Sequence Changes in a Nanobody Modelled Against Ribosomal Protein bL17

The target was bL17, a protein of the large ribosomal subunit of Methylacidiphilum infernorum. The site comprised a stretch of β-sheet with its neighbouring helices and loops. All structures and effects reported here came from computed predictions rather than measurements.

The target sequence was: MRHQKRTHKLGRDTQHRSALIANLAKELIEHKRIKTTLIKAKALRPFAEKLITLAKKGTLHARRLVVRKIHSKKAARLLFKEIAPQMQGRIGGYVRIYKMGNRLSDGAKMALIEWTEGQVPVENQKAQKAE

The starting binder, a nanobody of 120 residues, was: QLQLVESGGGLVQPGGSLRLSCEASGFTVSSYAMAWYRQAPGKQRELVAFISRGGTIIYADSVKGRFTISRDNAKNTVYLQMNSLRPEDTAIYYCAKYTDSGGGVAEEYWGKGTPVTVSS

Predicted complex (target, then binder):
Amino acid sequence: MRHQKRTHKLGRDTQHRSALIANLAKELIEHKRIKTTLIKAKALRPFAEKLITLAKKGTLHARRLVVRKIHSKKAARLLFKEIAPQMQGRIGGYVRIYKMGNRLSDGAKMALIEWTEGQVPVENQKAQKAE
Amino acid sequence: QLQLVESGGGLVQPGGSLRLSCEASGFTVSSYAMAWYRQAPGKQRELVAFISRGGTIIYADSVKGRFTISRDNAKNTVYLQMNSLRPEDTAIYYCAKYTDSGGGVAEEYWGKGTPVTVSS
């Protein structure tokens, strides 16, 4: 039986995985939610939450670290100016993942990943006021 | 006790329309992400339509332009309006509620399903 803990893959898999996760994080920042495989969404979550933790500090050093992690000054600016401020009242749990069933072409388990704040739905506002 | 009751399924001719309802009790539908899934015999359950807490809607490619998901918060009900029905839409349709995760991976609670048959 194959064991899932594989340290001998760290070189190639780690670099490829790191670039993939950084690109997914840029997409999440730019589009606010993305559809991807469940495995990628679960891998993205801790990385994306660390970016929020850095951005909530608001320092130039934190911004430089984020730019290094995602390789995009534009995405970092968006994270710091638009996403992180909406997280100031929240302690943890900055990313939500919904399982979305299997993709028909290959059966891969799919997911939607989004930021937990920054969505102010008109319908939810009306429902809350009516209650 | 938490409950999802689907209704509105039945037999319909190709090109016809049906409206499925998912009446919820034990929770408020606007506070959770909700979805419709379907499962044809011998096939995997597949997403049909999803609506987030924030009102973001996602459709499977196979139903875009034909199906519409919506919520009626006053009736605590989620709908699936199905137009231009095709024989390949034949399946059992399930309503799903996602747990409130606050963050992290949401889990699903499933209804019992309502059968839809599209046939001459």
């Amino acid at each position: 039986m194959r064991h899932q803990k594989r340290t001998h893959k760290l070189g190639r898999d780690t670099q490829h995985r790191s670039a993939l996760i950084a690109n997914l994080a840029k997409e999440l920042i730019e589009h606010k939610r993305i559809k991807t495989t469940l495995i990628k969404a679960k891998a993205l979550r801790p990385f994306a939450e660390k970016l929020i933790t850095l951005a909530k500090k608001g320092t130039l050093h934190a911004r430089r670290l984020v730019v290094r992690k995602i390789h995009s000054k534009k995405a970092a600016r968006l994270l710091f100016k638009e996403i992180a401020p909406q997280m100031q009242g929240r302690i943890g749990g900055y990313v939500r993942i919904y399982k979305m069933g299997n993709r028909l072409s290959d059966g891969a388990k799919m997911a939607l990943i989004e930021w937990t704040e920054g969505q102010v739905p008109v319908e939810n506002q009306k429902a809350q006021k009516a209650e | 006790q938490l409950q999802l009751v689907e209704s509105g399924g039945g037999l319909v001719q190709p090109g016809g329309s049906l409206r499925l309802s998912c009446e919820a009790s034990g929770f408020t539908v606007s506070s959770y992400a909700m979805a419709w899934y379907r499962q044809a015999p011998g096939k995997q359950r597949e997403l049909v339509a999803f609506i987030s807490r924030g009102g973001t809607i996602i459709y499977a490619d196979s139903v875009k332009g034909r199906f519409t998901i919506s919520r009626d918060n006053a009736k605590n009900t989620v709908y699936l309006q199905m137009n231009s029905l095709r024989p390949e839409d034949t399946a059992i349709y399930y309503c799903a509620k996602y747990t409130d995760s606050g963050g992290g991976v949401a889990e699903e609670y499933w209804g019992k399903g309502t059968p839809v048959t599209v046939s001459s």

Residues were numbered sequentially along each chain, not by an antibody scheme. In each round a script altered the running best, initially the starting design.

In round 1, the predicted outcome of S30Y and Y98K was a large loss of binding. Binder position 30, in CDR1, made no stable contact in either form. In CDR3, lysine retained the tyrosine's packing against target Y98 and its hydrogen bond to the backbone of target K99, so the contacts did not explain the loss. Possibly lysine fitted that space less well than tyrosine.

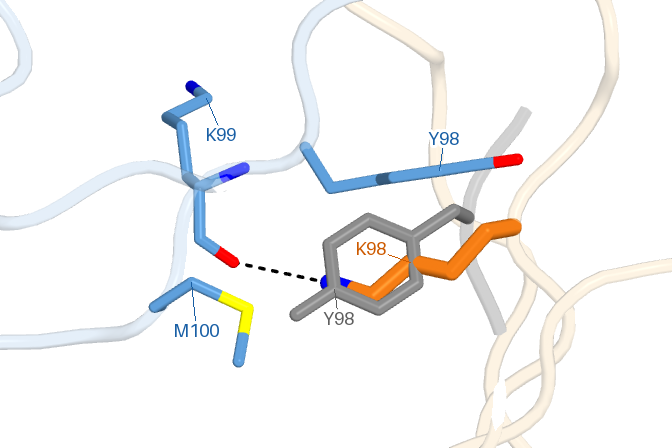
Binder change Y98K beside target Y98, K99 and M100, with the old side chain gray, the new one orange and target residues blue. Each close-up shows one of several predicted models, with close polar atoms joined by dashes; a bond that most other predictions lack is treated as absent in the text.

Round 2 introduced I58L and A106L, with no appreciable departure from the running best in predicted affinity. In CDR2, leucine lay against target L112 as isoleucine had. In CDR3, L106 kept the contacts with target I97 and Y98 and added a backbone hydrogen bond to target K99. The binder shifted, its E107 forming a salt bridge with target K99 while its G104 lost a bond to target V95. Gains and losses may have cancelled, and neither change was kept.

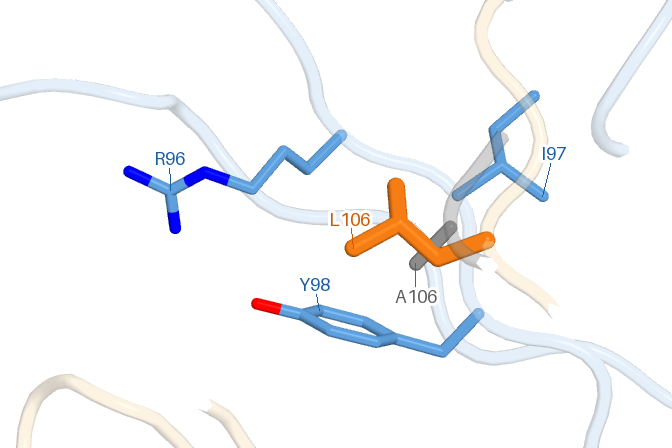
Binder change A106L beside target R96, I97 and Y98.

According to the model, Y98R and G103P in round 3 likely diminished binding greatly. Arginine still bonded to the backbone of target K99 but no longer rested against target Y98. Binder G103 had grazed several target residues, including V95 and R96, whereas proline only brushed target R45, and the binder sat differently. Lost ring packing or a stiffened CDR3 could have been responsible.

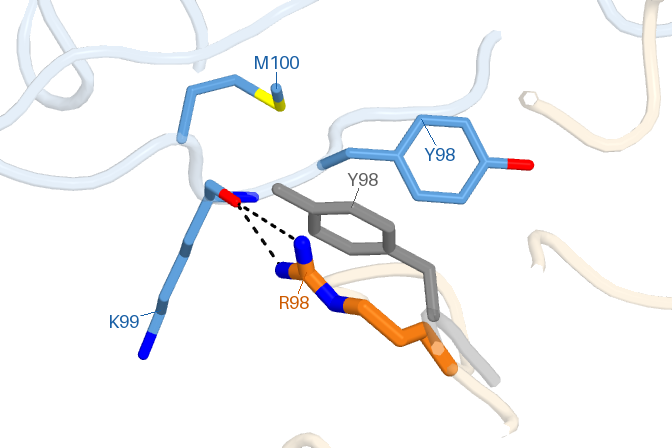
Binder change Y98R beside target Y98, K99 and M100.

In round 4, the CDR2 changes R53Y and T56V left predicted affinity about the same. Tyrosine replaced a positive charge near target R96, hydrogen bonded to that arginine and to the backbone of target Q119, and lay along target Q119 to P121. Valine still touched target R33 but lacked the hydroxyl that had bonded to it, which may have offset any benefit. The pair was not retained.

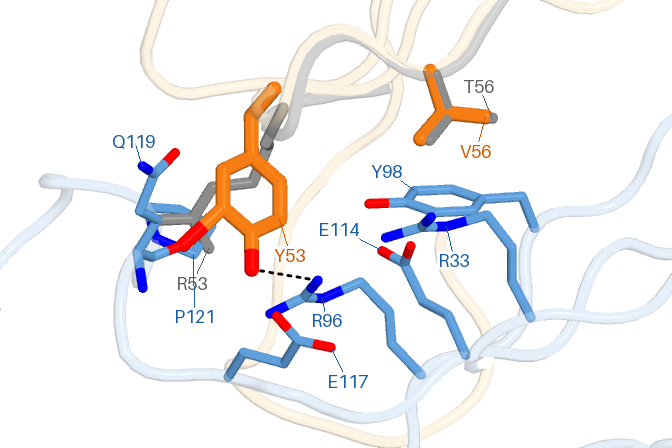
Binder changes R53Y and T56V near target R33, R96, Q119 and P121, with the old binder laid onto the new pose.

Round 5 tested S30V and S101Y, and modelled affinity was neither appreciably raised nor lowered. Neither position, in CDR1 and CDR3 respectively, engaged the target consistently before or after, which plausibly explained the indifference.

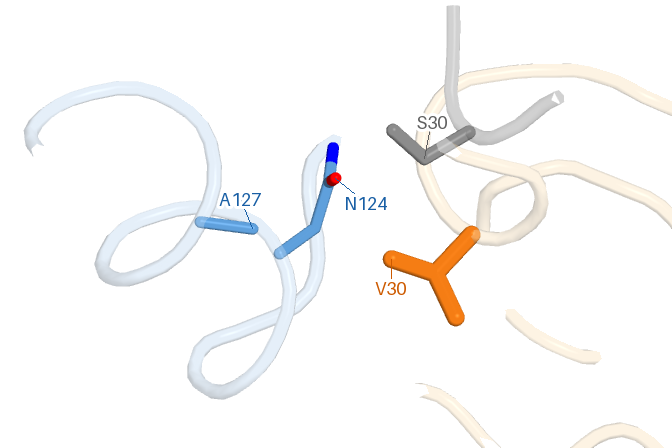
Binder change S30V with target N124 and A127.

Following G104Q and V105S in round 6, the complex showed severely impaired predicted binding. Binder G104 had paired its backbone with target V95 and I97, whereas glutamine lay against target I97 and K99. Serine gave up valine's packing on target K42, I97 and K99, and took over the backbone bond to target I97 and the contact with target Y98 from binder A106. CDR3 thus appeared to have slipped along the target strand into a less favourable register.

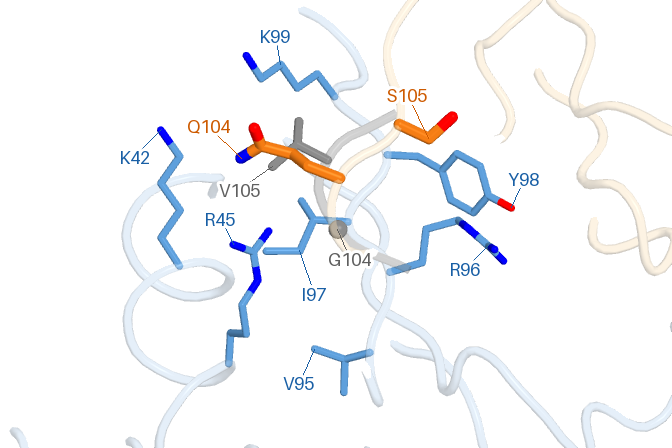
Binder changes G104Q and V105S among target K42, R45 and V95 to K99.

In round 7, the computed outcome of T28I, Y98W and G104L was a large loss of binding. The variant could not be placed reliably, so its contacts were unknown. Binder T28, in CDR1, had made no lasting contact, which pointed tentatively to the added bulk at the two CDR3 positions beside the target strand. The starting design remained the running best.

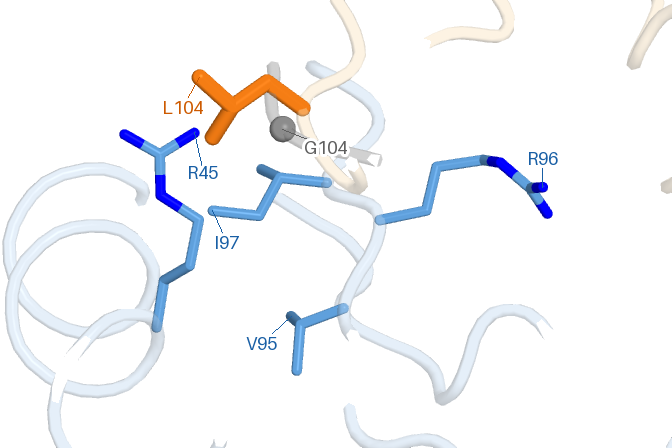
Binder change G104L near target R45, V95, R96 and I97, with the variant laid onto the earlier design's pose.

Round 8 introduced S52N and A106L, and predicted affinity improved over the running best. In CDR2, S52 had lacked a stable partner, whereas the longer asparagine hydrogen bonded to target E114. Leucine extended alanine's packing from target Y98 to R96, and its backbone paired with both target I97 and K99. As the binder shifted, its E107 formed a salt bridge with target K99, and its G104 exchanged bonds to target V95 and I97 for one to target R45. Since A106L had brought no gain alongside I58L, asparagine may have made the difference, although it was not tested alone. Both changes were carried forward.

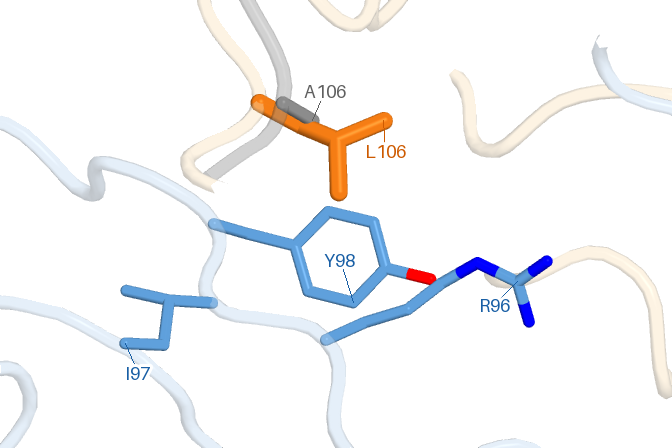
Binder change A106L beside target R96, I97 and Y98, with the old binder laid onto the new pose.

The model indicated that Y32I, A33K and R53K in round 9 likely weakened binding severely. No dependable arrangement of the complex emerged. In CDR1, Y32 had made no consistent contact, but A33 had sat against target Y98, where a long, charged lysine may not have fitted. R53K preserved the positive charge that had lain near target R96. The changes were discarded.

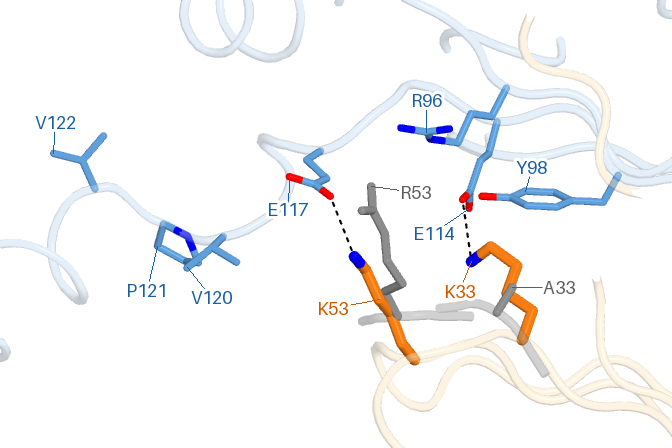
Binder changes A33K and R53K near target R96, Y98, E114 and E117.

In round 10, F50M and V105E sharply decreased the binder's predicted affinity. In CDR2, F50 had spanned target Y98, M100 and L112, but methionine reached only the first. Binder V105 had touched target I97 and K99, whereas glutamate formed a salt bridge with target R45. The binder moved, and its L106 and Y98 lost their hydrogen bonds to the target backbone. Charge pairing apparently could not compensate for lost hydrophobic packing and strand pairing.

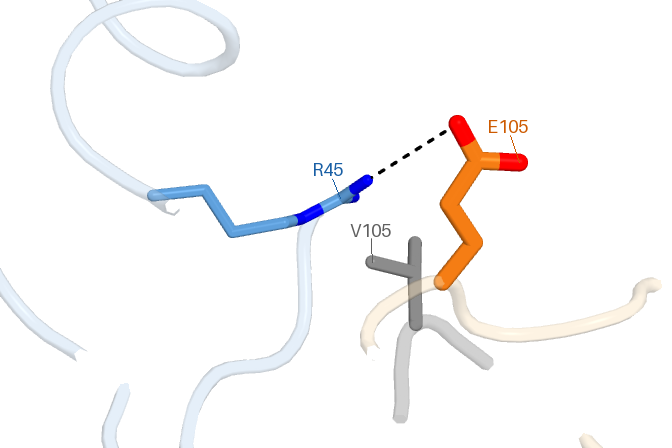
Binder change V105E beside target R45, with the old binder laid onto the new pose.

Round 11 combined F50M with Y98R, and expected affinity fell far below that of the running best. The model found no convincing placement for this variant. Both replaced rings had touched target Y98, so flexible side chains may have left it poorly enclosed, though the two effects could not be separated.

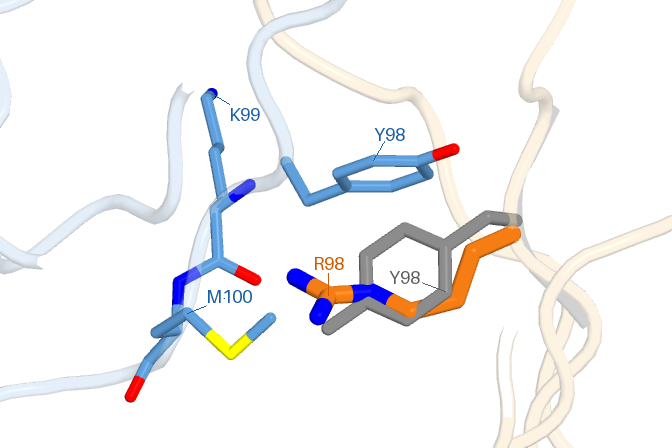
Binder change Y98R near target Y98, K99 and M100, with the variant laid onto the earlier design's pose.

Following V105W and L106H in round 12, modelled binding was greatly impaired. The new contacts could not be assigned with confidence. Binder V105 had lain against target I97 and K99, and L106 against target R96 and Y98. Neighbouring side chains in a strand point to opposite faces, and a bulky indole on one face or a polar imidazole on the other may have disturbed the backbone pairing between them.

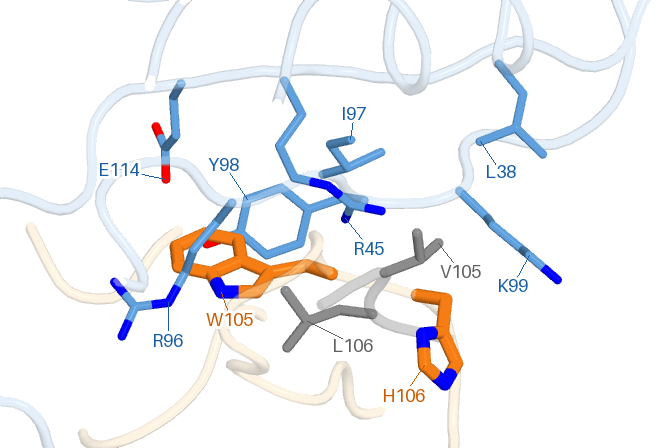
Binder changes V105W and L106H near target L38, R45, R96 to K99 and E114, with the variant laid onto the earlier design's pose.

In round 13, the predicted outcome of S31N and T56S was an improvement in binding. In CDR2, T56 had by then only rested against target R33, whereas serine hydrogen bonded to it, perhaps because its hydroxyl could orient more freely. Binder position 31, in CDR1, had no stable contact either way. Elsewhere, binder Q44 gained packing on target L104 and binder I58 on target R33, while binder Y37 lost its bond to the backbone of target K99. The gain belonged to the pair, and both were carried forward.

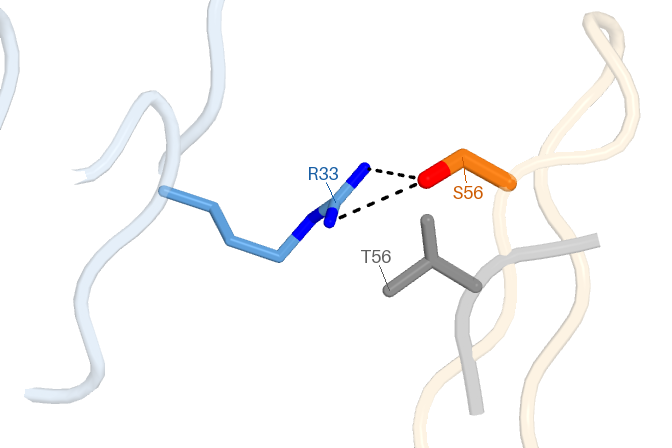
Binder change T56S beside target R33.

Round 14 introduced I58M and E107V, with a steep decline from the running best in predicted affinity. The binder's position became uncertain. Its I58 had touched target R33 and L112, and its E107, in CDR3, had formed a salt bridge with target K99 that valine could not make. Either the missing charge or the more flexible methionine might have contributed.

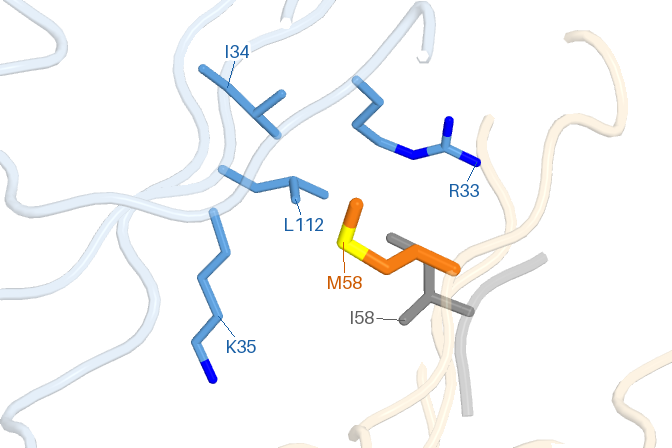
Binder change I58M near target R33, I34, K35 and L112.

By the model's account, G103H and L106I in round 15 likely reduced binding drastically. There was no trustworthy structure to explain why. Binder G103 had only skimmed target R45, but glycine may have allowed a CDR3 conformation that histidine could not adopt. Isoleucine branches nearer the backbone than leucine and might have hindered pairing with target I97 and K99.

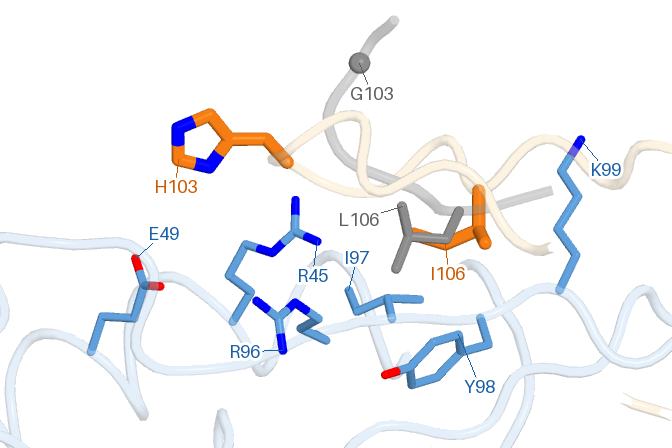
Binder changes G103H and L106I near target R45, E49 and R96 to K99, with the variant laid onto the earlier design's pose.

In round 16, I58L, T99V and S101P increased the binder's predicted affinity. Leucine kept the contact with target L112 but released target R33, which gained a hydrogen bond to the backbone of binder I57. Binder positions 99 and 101 made no sustained contact before or after, although valine and proline may have steadied CDR3. I58L had been part of a neutral pair in round 2, and no single change could be credited. All three were kept.

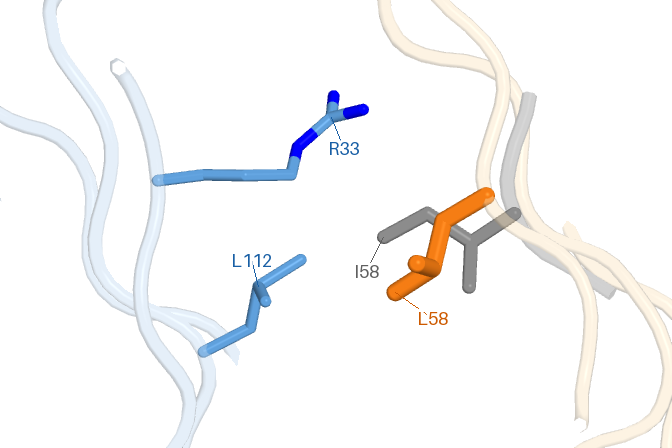
Binder change I58L beside target R33 and L112.

The best design overall carried S31N, S52N, T56S, I58L, T99V, S101P and A106L. It was predicted to bind far better than the starting design, and its interface was modelled with confidence.

Its sequence was: QLQLVESGGGLVQPGGSLRLSCEASGFTVSNYAMAWYRQAPGKQRELVAFINRGGSILYADSVKGRFTISRDNAKNTVYLQMNSLRPEDTAIYYCAKYVDPGGGVLEEYWGKGTPVTVSS

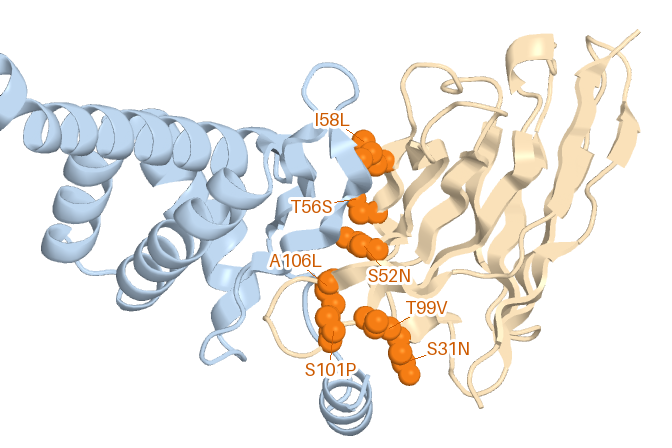
The whole final complex, with the target pale blue, the binder pale orange and side chains that differ from the start as orange spheres.

Taken together, the predictions favoured a CDR3 backbone paired with target I97 and K99, with valine at binder position 105, leucine at 106, glutamate at 107 and glycines at 103 and 104. They also favoured close packing over target Y98, M100 and L112, supplied by the binder's aromatic F50 and Y98, small A33 and aliphatic L47 and L58. Beside this patch, short polar side chains at binder positions 52 and 56 suited target E114 and R33 respectively. In the final model, binder R53 also paired with target E117, and binder Y32 and K97 with target E131, although no round isolated these contacts.

The predictions disfavoured variants that replaced binder F50 or Y98, enlarged the CDR3 glycines, put charge at binder position 33 or 105, or removed it from 107. Variants with serine or tryptophan at 105, or histidine or isoleucine at 106, also fared poorly. Because changes always came in groups, these preferences remained inferences, but the favoured designs all preserved the strand pairing and the aromatic packing while adjusting the hydrogen bonds around them.